# Mutating a minibinder against holo-[acyl-carrier-protein] synthase

The starting design was a 63-residue helical minibinder set against holo-[acyl-carrier-protein] synthase from Microbacterium.

Target sequence: MIVGIGVDLVDIPRFERSLARTPRLLDRLFTPAEQTLKRHSLAARYAAKEALIKALGGSDGVHWTDIEVASEPSGRPVFALAGETAATVEARGITAVHLSLSHDGGLATAYVVAEAPDAPMDASGAGASAGAVAEASVDPTGGAR

Starting binder: SSEEEFDEYFDEVIRELEEAGLEETLEAIARAKSDEEAIKAAKAHGLTHLEALEILFRLRERQ

Modelled complex:
Amino acid sequence: MIVGIGVDLVDIPRFERSLARTPRLLDRLFTPAEQTLKRHSLAARYAAKEALIKALGGSDGVHWTDIEVASEPSGRPVFALAGETAATVEARGITAVHLSLSHDGGLATAYVVAEAPDAPMDASGAGASAGAVAEASVDPTGGAR
Amino acid sequence: SSEEEFDEYFDEVIRELEEAGLEETLEAIARAKSDEEAIKAAKAHGLTHLEALEILFRLRERQ
């Protein structure tokens, strides 16, 4: 089931000017692998990370450099999560994080959908009751040994 | 030049915060003991993560 959705929109020229004037942003926002990309590609990745944080409902336990936006061979963007951020996502029961990127007219946008399994199947009294009852019938004659 | 654009952009963001009456946000960023604390304060007042980082770096440079 869907447990979070996030969207973000980035002005690419403005983002590129920010990186040009404040190069230290690269190390705070992006992994070393991402920093080899062209600036307009980084704008989309910035949007993706903002959208992910929105889909998670906030930044607690989330670090920007734990989030890498990679490409599958097809060119499809995907998240690769590491460190505390991966642990936070896992602790929330999130099993899939979907990402879509688009750009047009000098804007980059990212959509993120976070999914968790449907409500857990009740391991209901059928199985648990049978096991508990069977255990209670154990013969206590261990002393005859 | 790009340096003049930096100063104009930064001054515009600061002016917008002051005009909106968000002086407490600027003070919280300046007094924050960690970058994480500063960024949280800025985002609580509607700034983007990028804007928060740029303000933080400029304030650190002016010290």

Helix 4 of the binder made most of the contact. Its Leu50, Leu53 and Phe57 gathered around the target's Leu25, while His49 lay against the target's Trp64. Glutamates along this helix paired with the target's Arg14, Arg21 and Arg24. From helix 3, Asp35, Lys40 and Lys43 formed salt bridges with the target's Arg28, Asp60 and Glu50, respectively. From helix 1, Phe6 and Tyr9 rested on the target's Arg21.

All structures and binding effects here were computed, not measured, and may be mistaken. Each mutant was built on, and compared with, the best design up to that point, called the parent.

## F57W

Here F57W lowered predicted binding. In the parent, Phe57 on helix 4 nestled among the target's Thr22, Arg24, Leu25 and Arg28. With tryptophan, the mutant could not be placed reliably on the target, so its contacts were unknown. The larger double ring may have needed more room than the site offered.

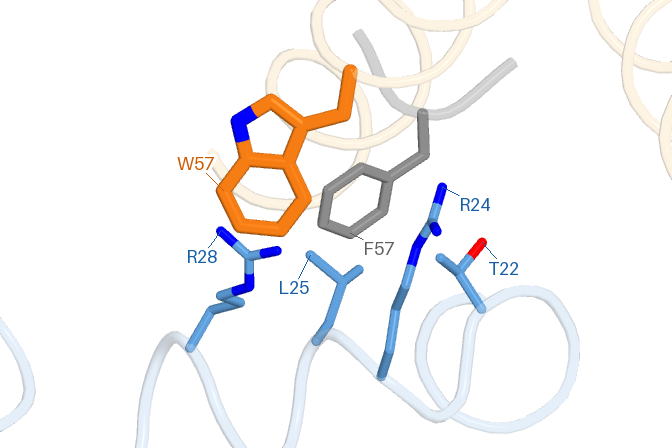
F57W beside the target's Thr22, Arg24, Leu25 and Arg28, with the old side chain in gray, the new one in orange and target residues in blue. Throughout, dashed lines are the polar contacts of just the one model drawn; the description keeps to bonds found in a majority of the models.

## F57Y

With F57Y, predicted affinity for the target worsened. Tyrosine adds only a hydroxyl to phenylalanine, yet this mutant also lacked a trustworthy pose. Like tryptophan, it brought extra size and a polar group, either of which might sit poorly near the target's Leu25.

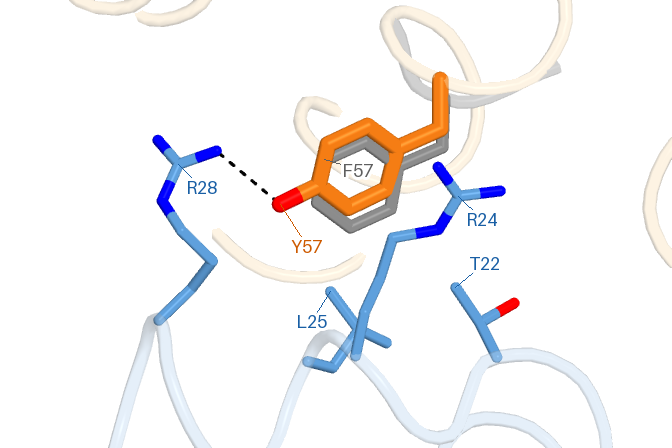
F57Y with the target's Thr22, Arg24, Leu25 and Arg28.

## E18R

E18R had essentially no effect on modelled binding. Neither glutamate nor arginine at this helix 1 position kept up any contact with the target, which probably explains why even a charge reversal passed unnoticed.

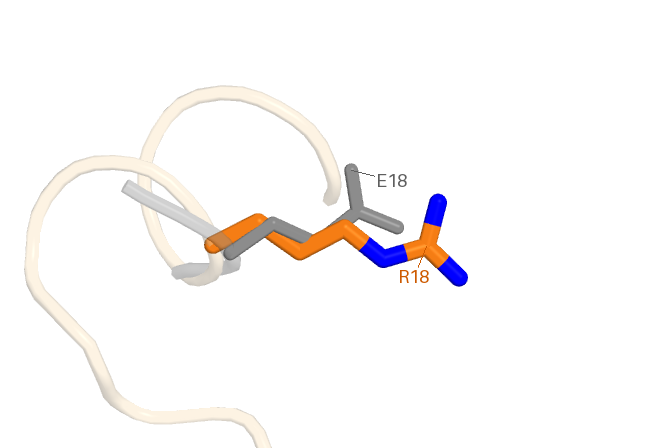
E18R, with no target residue near enough to draw.

## D35A

The predicted verdict on D35A was reduced binding. Asp35 on helix 3 had formed a salt bridge with the target's Arg28. Alanine has no charge to offer an arginine, and the mutant's placement became uncertain, suggesting that this pair helped position the binder.

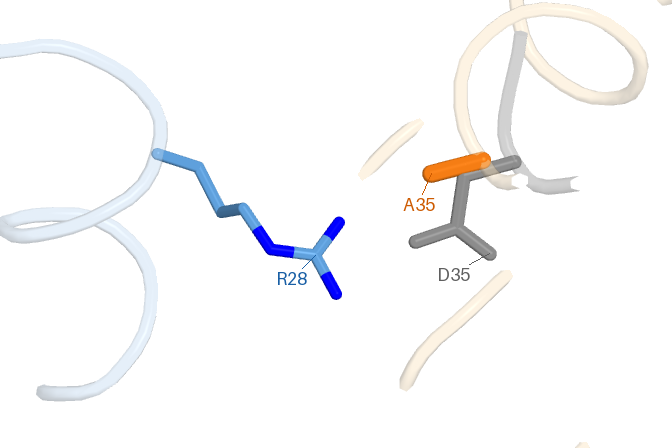
D35A and the target's Arg28.

## E51P and F57W

Together, E51P and F57W lowered predicted binding sharply. Glu51 on helix 4 had paired with the target's Arg14, and Phe57 had sat by the target's Leu25, but no dependable pose emerged for the mutant. The drop exceeded that of F57W alone, so proline probably added harm, perhaps by removing the charge or straining the helix.

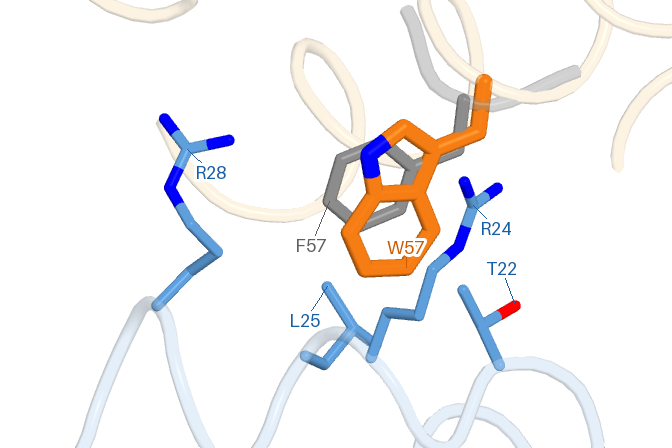
F57W laid onto the parent's pose, with the target's Thr22, Arg24, Leu25 and Arg28.

## E61Q

After E61Q, computed affinity was roughly maintained. Glu61, near the end of helix 4, had a salt bridge to the target's Arg24, whereas neutral glutamine found no lasting partner. Charge pairs at an interface's edge compete with water, and this one apparently contributed little.

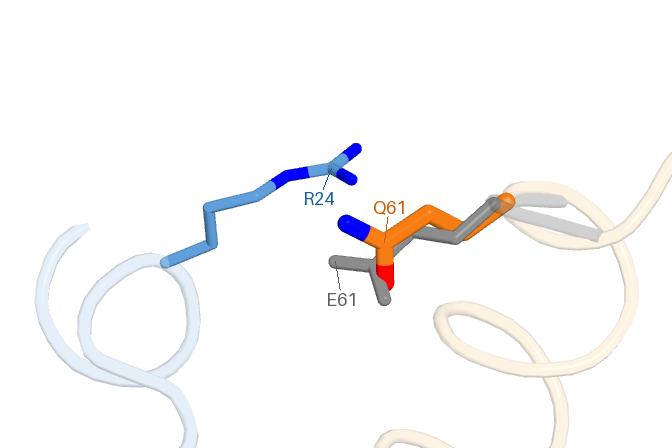
E61Q and the target's Arg24.

## A20R and H49A

The combination of A20R and H49A was predicted to be favorable. Position 20 on helix 1 stayed clear of the target before and after. On helix 4, Ala49 gave up histidine's hydrogen bond to the target's Trp64 but still packed against it. It kept the backbone hydrogen bond to the target's Glu50 and added one to Tyr46.

Elsewhere, the binder's Glu36 picked up the target's His63, while the binder's Leu53 left the target's Arg28. A smaller residue at 49 may have let the helix settle closer, though neither mutation was tested alone. Both were carried forward in the new parent.

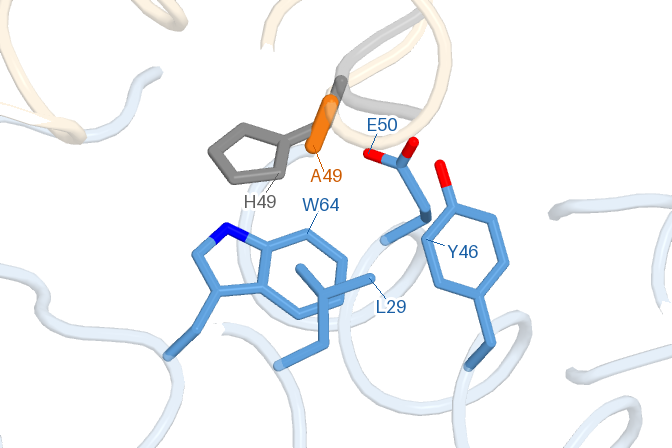
H49A among the target's Leu29, Tyr46, Glu50 and Trp64.

## D35H and L50Q

For D35H with L50Q, the computed verdict was greatly reduced binding. Asp35 had paired with the target's Arg28, and Leu50 had packed against the target's Ser18, Leu25 and Tyr46. The mutant had no convincing pose. Losing the acid or putting a polar amide into a greasy patch could each have hurt, and their shares could not be separated.

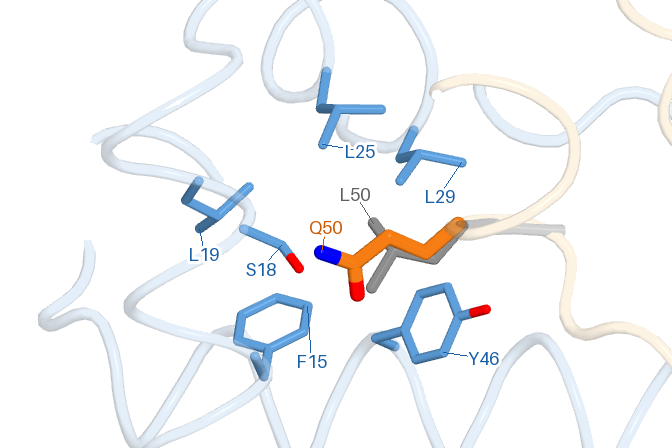
L50Q laid onto the parent's pose, with the target's Phe15, Ser18, Leu19, Leu25, Leu29 and Tyr46.

## F57I

Here F57I raised predicted binding substantially. Isoleucine touched the target's Thr22, Arg24, Leu25 and Arg28, just as phenylalanine had, and the binder's Leu53 actually lost contact with the target's Leu25. The list of partners therefore did not explain the gain. Given the tryptophan and tyrosine results, a compact, nonpolar side chain probably fitted better than a ring. This mutant became the parent.

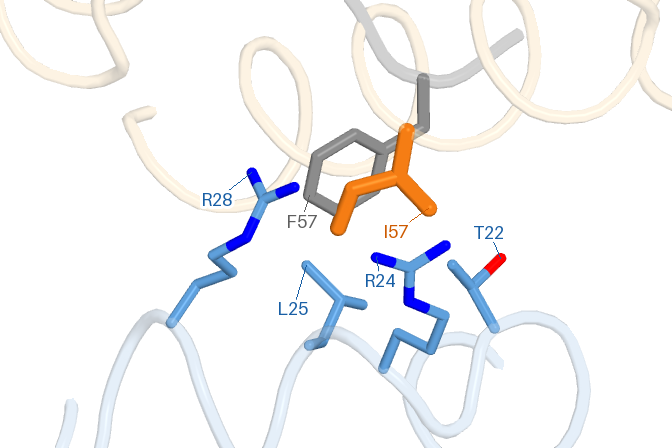
F57I with the target's Thr22, Arg24, Leu25 and Arg28.

## I39L

With I39L, modelled affinity worsened. Both isomers at this helix 3 position only grazed the target's Trp64, but the neighboring Lys40 lost its salt bridge to the target's Asp60. The changed branching may have nudged helix 3, an indirect cost for a conservative swap.

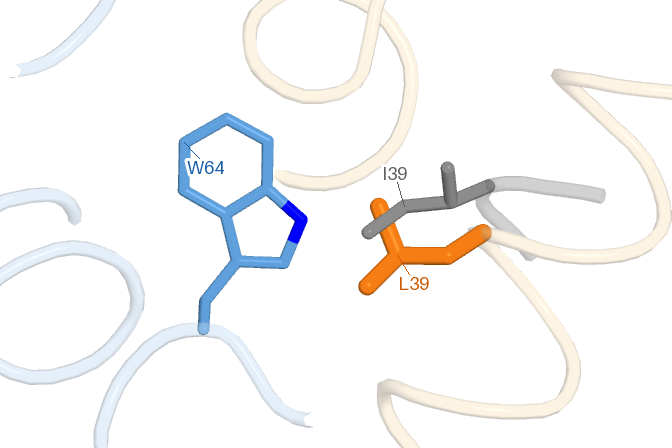
I39L and the target's Trp64.

## D35Y and K43N

D35Y plus K43N was strongly unfavorable in the prediction. Tyr35 still packed on the target's Arg28, but a hydrogen bond replaced the salt bridge. Asn43, shorter than lysine and uncharged, lost the link to the target's Glu50. The binder's Ile39 settled against the target's Trp64, while Ile57 slipped off the target's Arg28. Removing both charges from helix 3 plausibly loosened it, though neither mutation could be singled out.

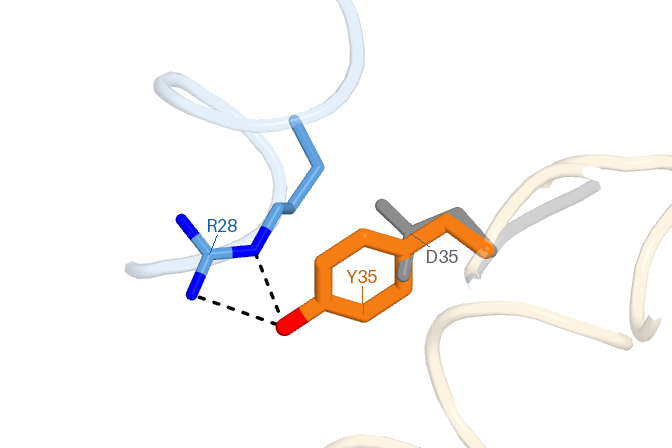
D35Y and the target's Arg28.

## Y9E

The predicted verdict on Y9E was much improved binding. Tyr9 on helix 1 had packed against the target's Arg21 and hydrogen-bonded to it. Glutamate instead formed salt bridges with both Arg17 and Arg21, and the binder's Phe6 gained contact with Arg17 too. A negative charge between neighboring arginines seemed to outweigh the loss of the ring and of the binder's Glu51 pairing with the target's Arg14. Y9E was kept in the next parent.

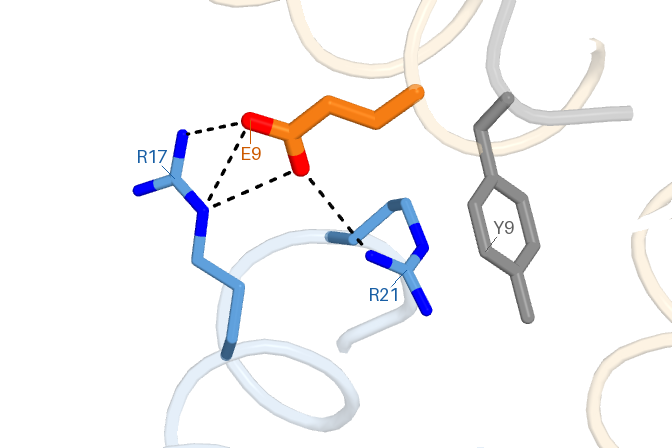
Y9E with the target's Arg17 and Arg21.

## I39T and R58Y

Together, I39T and R58Y cut predicted binding steeply. Thr39 lost isoleucine's faint touch on the target's Trp64. On helix 4, Arg58 had hydrogen-bonded to the target's Thr22 and the backbone of Arg21, and tyrosine held neither.

The binder's Glu9 also lost the target's Arg17, and Ala49 lost its backbone hydrogen bonds. Contacts gained by the binder's Phe10, Glu36 and Glu51 evidently did not compensate. Such scattered changes suggested a shifted binder, for which either mutation could have been responsible.

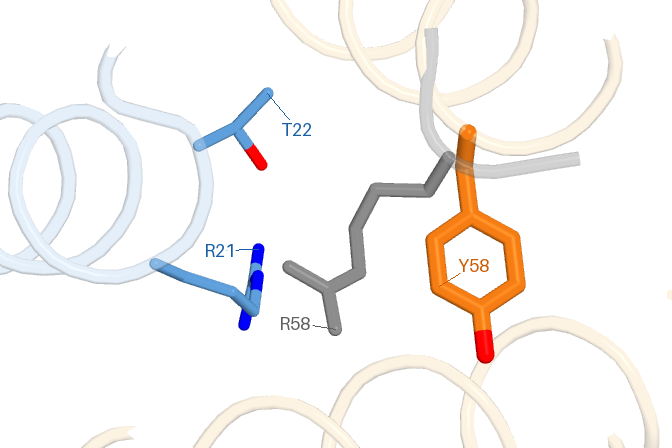
R58Y with the target's Arg21 and Thr22.

## K43Y

Under K43Y, predicted affinity held about level. Tyrosine traded lysine's salt bridge with the target's Glu50 for a hydrogen bond, and packed against the target's Glu50, Ile53 and Ser59. The binder's Leu53 regained the target's Arg28, while Arg58 stopped packing on the target's Thr22. Added packing may have offset the missing charge. The parent kept Lys43.

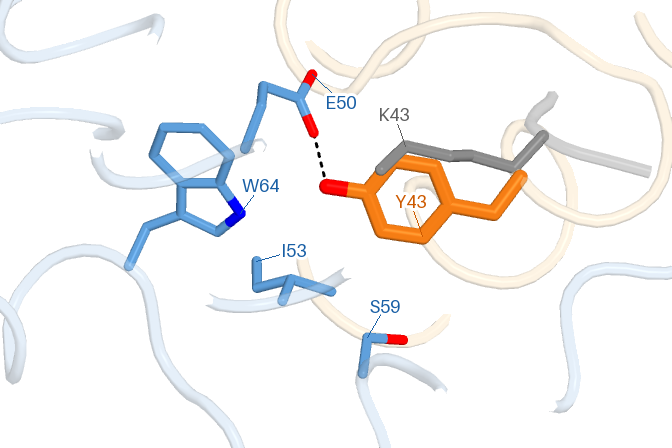
K43Y among the target's Glu50, Ile53, Ser59 and Trp64.

## F10L and K40E

F10L with K40E was computed to be highly unfavorable. Position 10 on helix 1 merely brushed the target's Arg21 with either side chain. Glu40 lost lysine's salt bridge to the target's Asp60, putting like charges on both sides. The binder's Phe6 gained a backbone hydrogen bond to the target's Arg21, while Arg58 lost its own bond there and its packing on Thr22. Repulsion was a plausible cause, but F10L might also have disturbed the binder's fold.

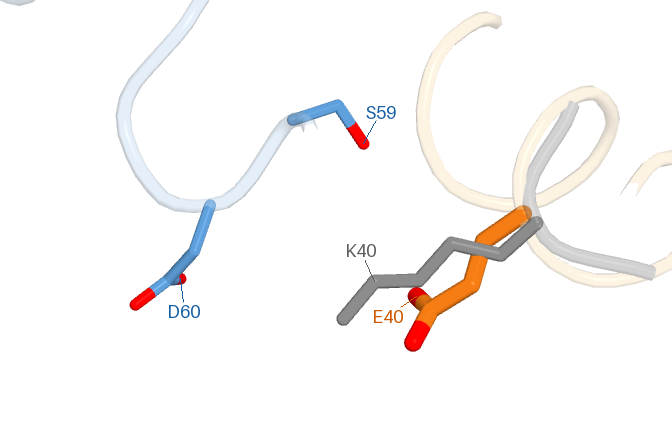
K40E with the target's Ser59 and Asp60.

## L50I

The modelled verdict on L50I was little change in binding. Isoleucine preserved leucine's packing on the target's Phe15, Ser18, Leu25 and Tyr46, along with the backbone hydrogen bond to Tyr46. It also reached the target's Leu29, while the binder's Arg58 lost its packing on the target's Thr22. The patch appeared to accept either hydrophobic shape, and Leu50 stayed.

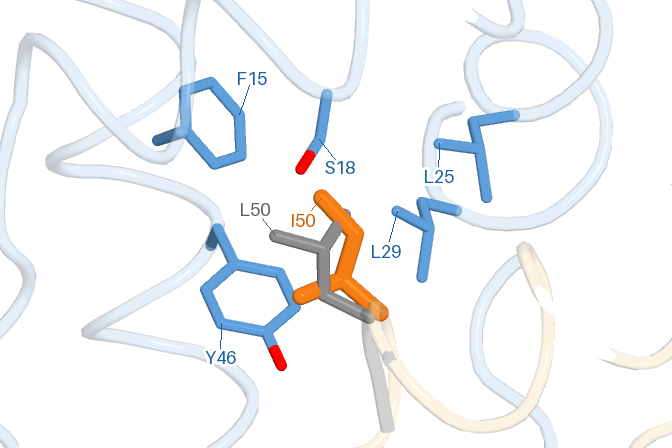
L50I among the target's Phe15, Ser18, Leu25, Leu29 and Tyr46.

## E54H

Here E54H lowered predicted binding by a wide margin. Glu54, in the middle of helix 4, had hydrogen-bonded to the target's Ser18 and Thr22 and formed a salt bridge with Arg21. Histidine kept the packing, including on the target's Leu25, and bonded to Thr22 and the Ser18 backbone, but the salt bridge vanished.

The binder's Phe6, Leu50 and Arg58 also shed contacts, although Glu51 recovered the target's Arg14. Hydrogen bonds alone apparently could not stand in for the acid.

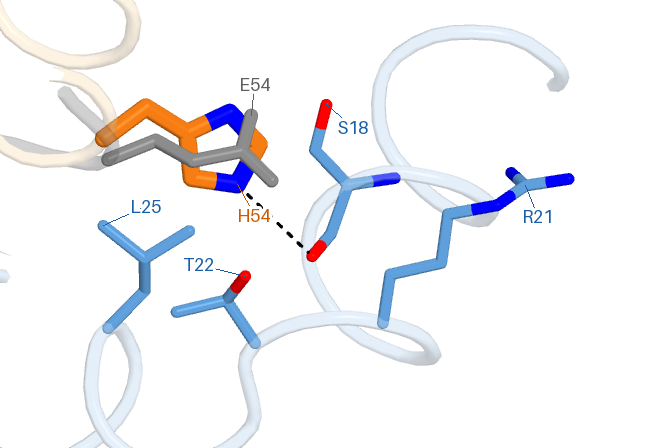
E54H with the target's Ser18, Arg21, Thr22 and Leu25.

## The final design

The best design was the Y9E mutant, which also carried A20R, H49A and F57I. It had a confidently modelled interface and was predicted to bind far better than the start.

Final binder: SSEEEFDEEFDEVIRELEERGLEETLEAIARAKSDEEAIKAAKAHGLTALEALEILIRLRERQ

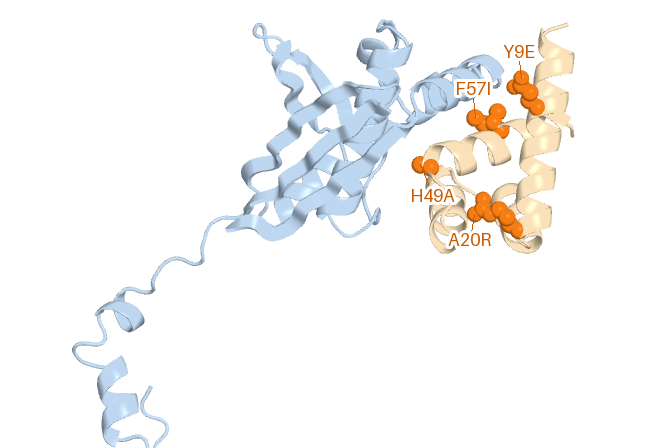
The final complex, with the target in pale blue, the binder in pale orange and side chains that differ from the start as orange spheres.

## What this target wants

The predictions favor an aliphatic center on helix 4: leucine or isoleucine at binder position 50 and isoleucine at 57, both against the target's Leu25. The binder's Leu53 sat on the target's Leu29 but was never varied. Alanine at 49 appears to suit the spot beside the target's Trp64, though it was only tested with A20R.

Around that center, the predictions favor acids facing the target's arginines: Glu9 for Arg17 and Arg21, Glu54 for Arg21, and Asp35 for Arg28. Binder position 43 can meet the target's Glu50 with lysine or tyrosine. Keeping the binder's Lys40 opposite the target's Asp60, and its Arg58 by the target's Thr22, looks prudent, although that evidence came mainly from double mutants. The charges at binder positions 18 and 61 seem dispensable.

The modelled results argue against tryptophan or tyrosine at binder position 57, leucine at 39, and removing the acid at 35 or 54. More tentatively, they also discourage proline at 51, glutamine at 50 and a negative charge at 40.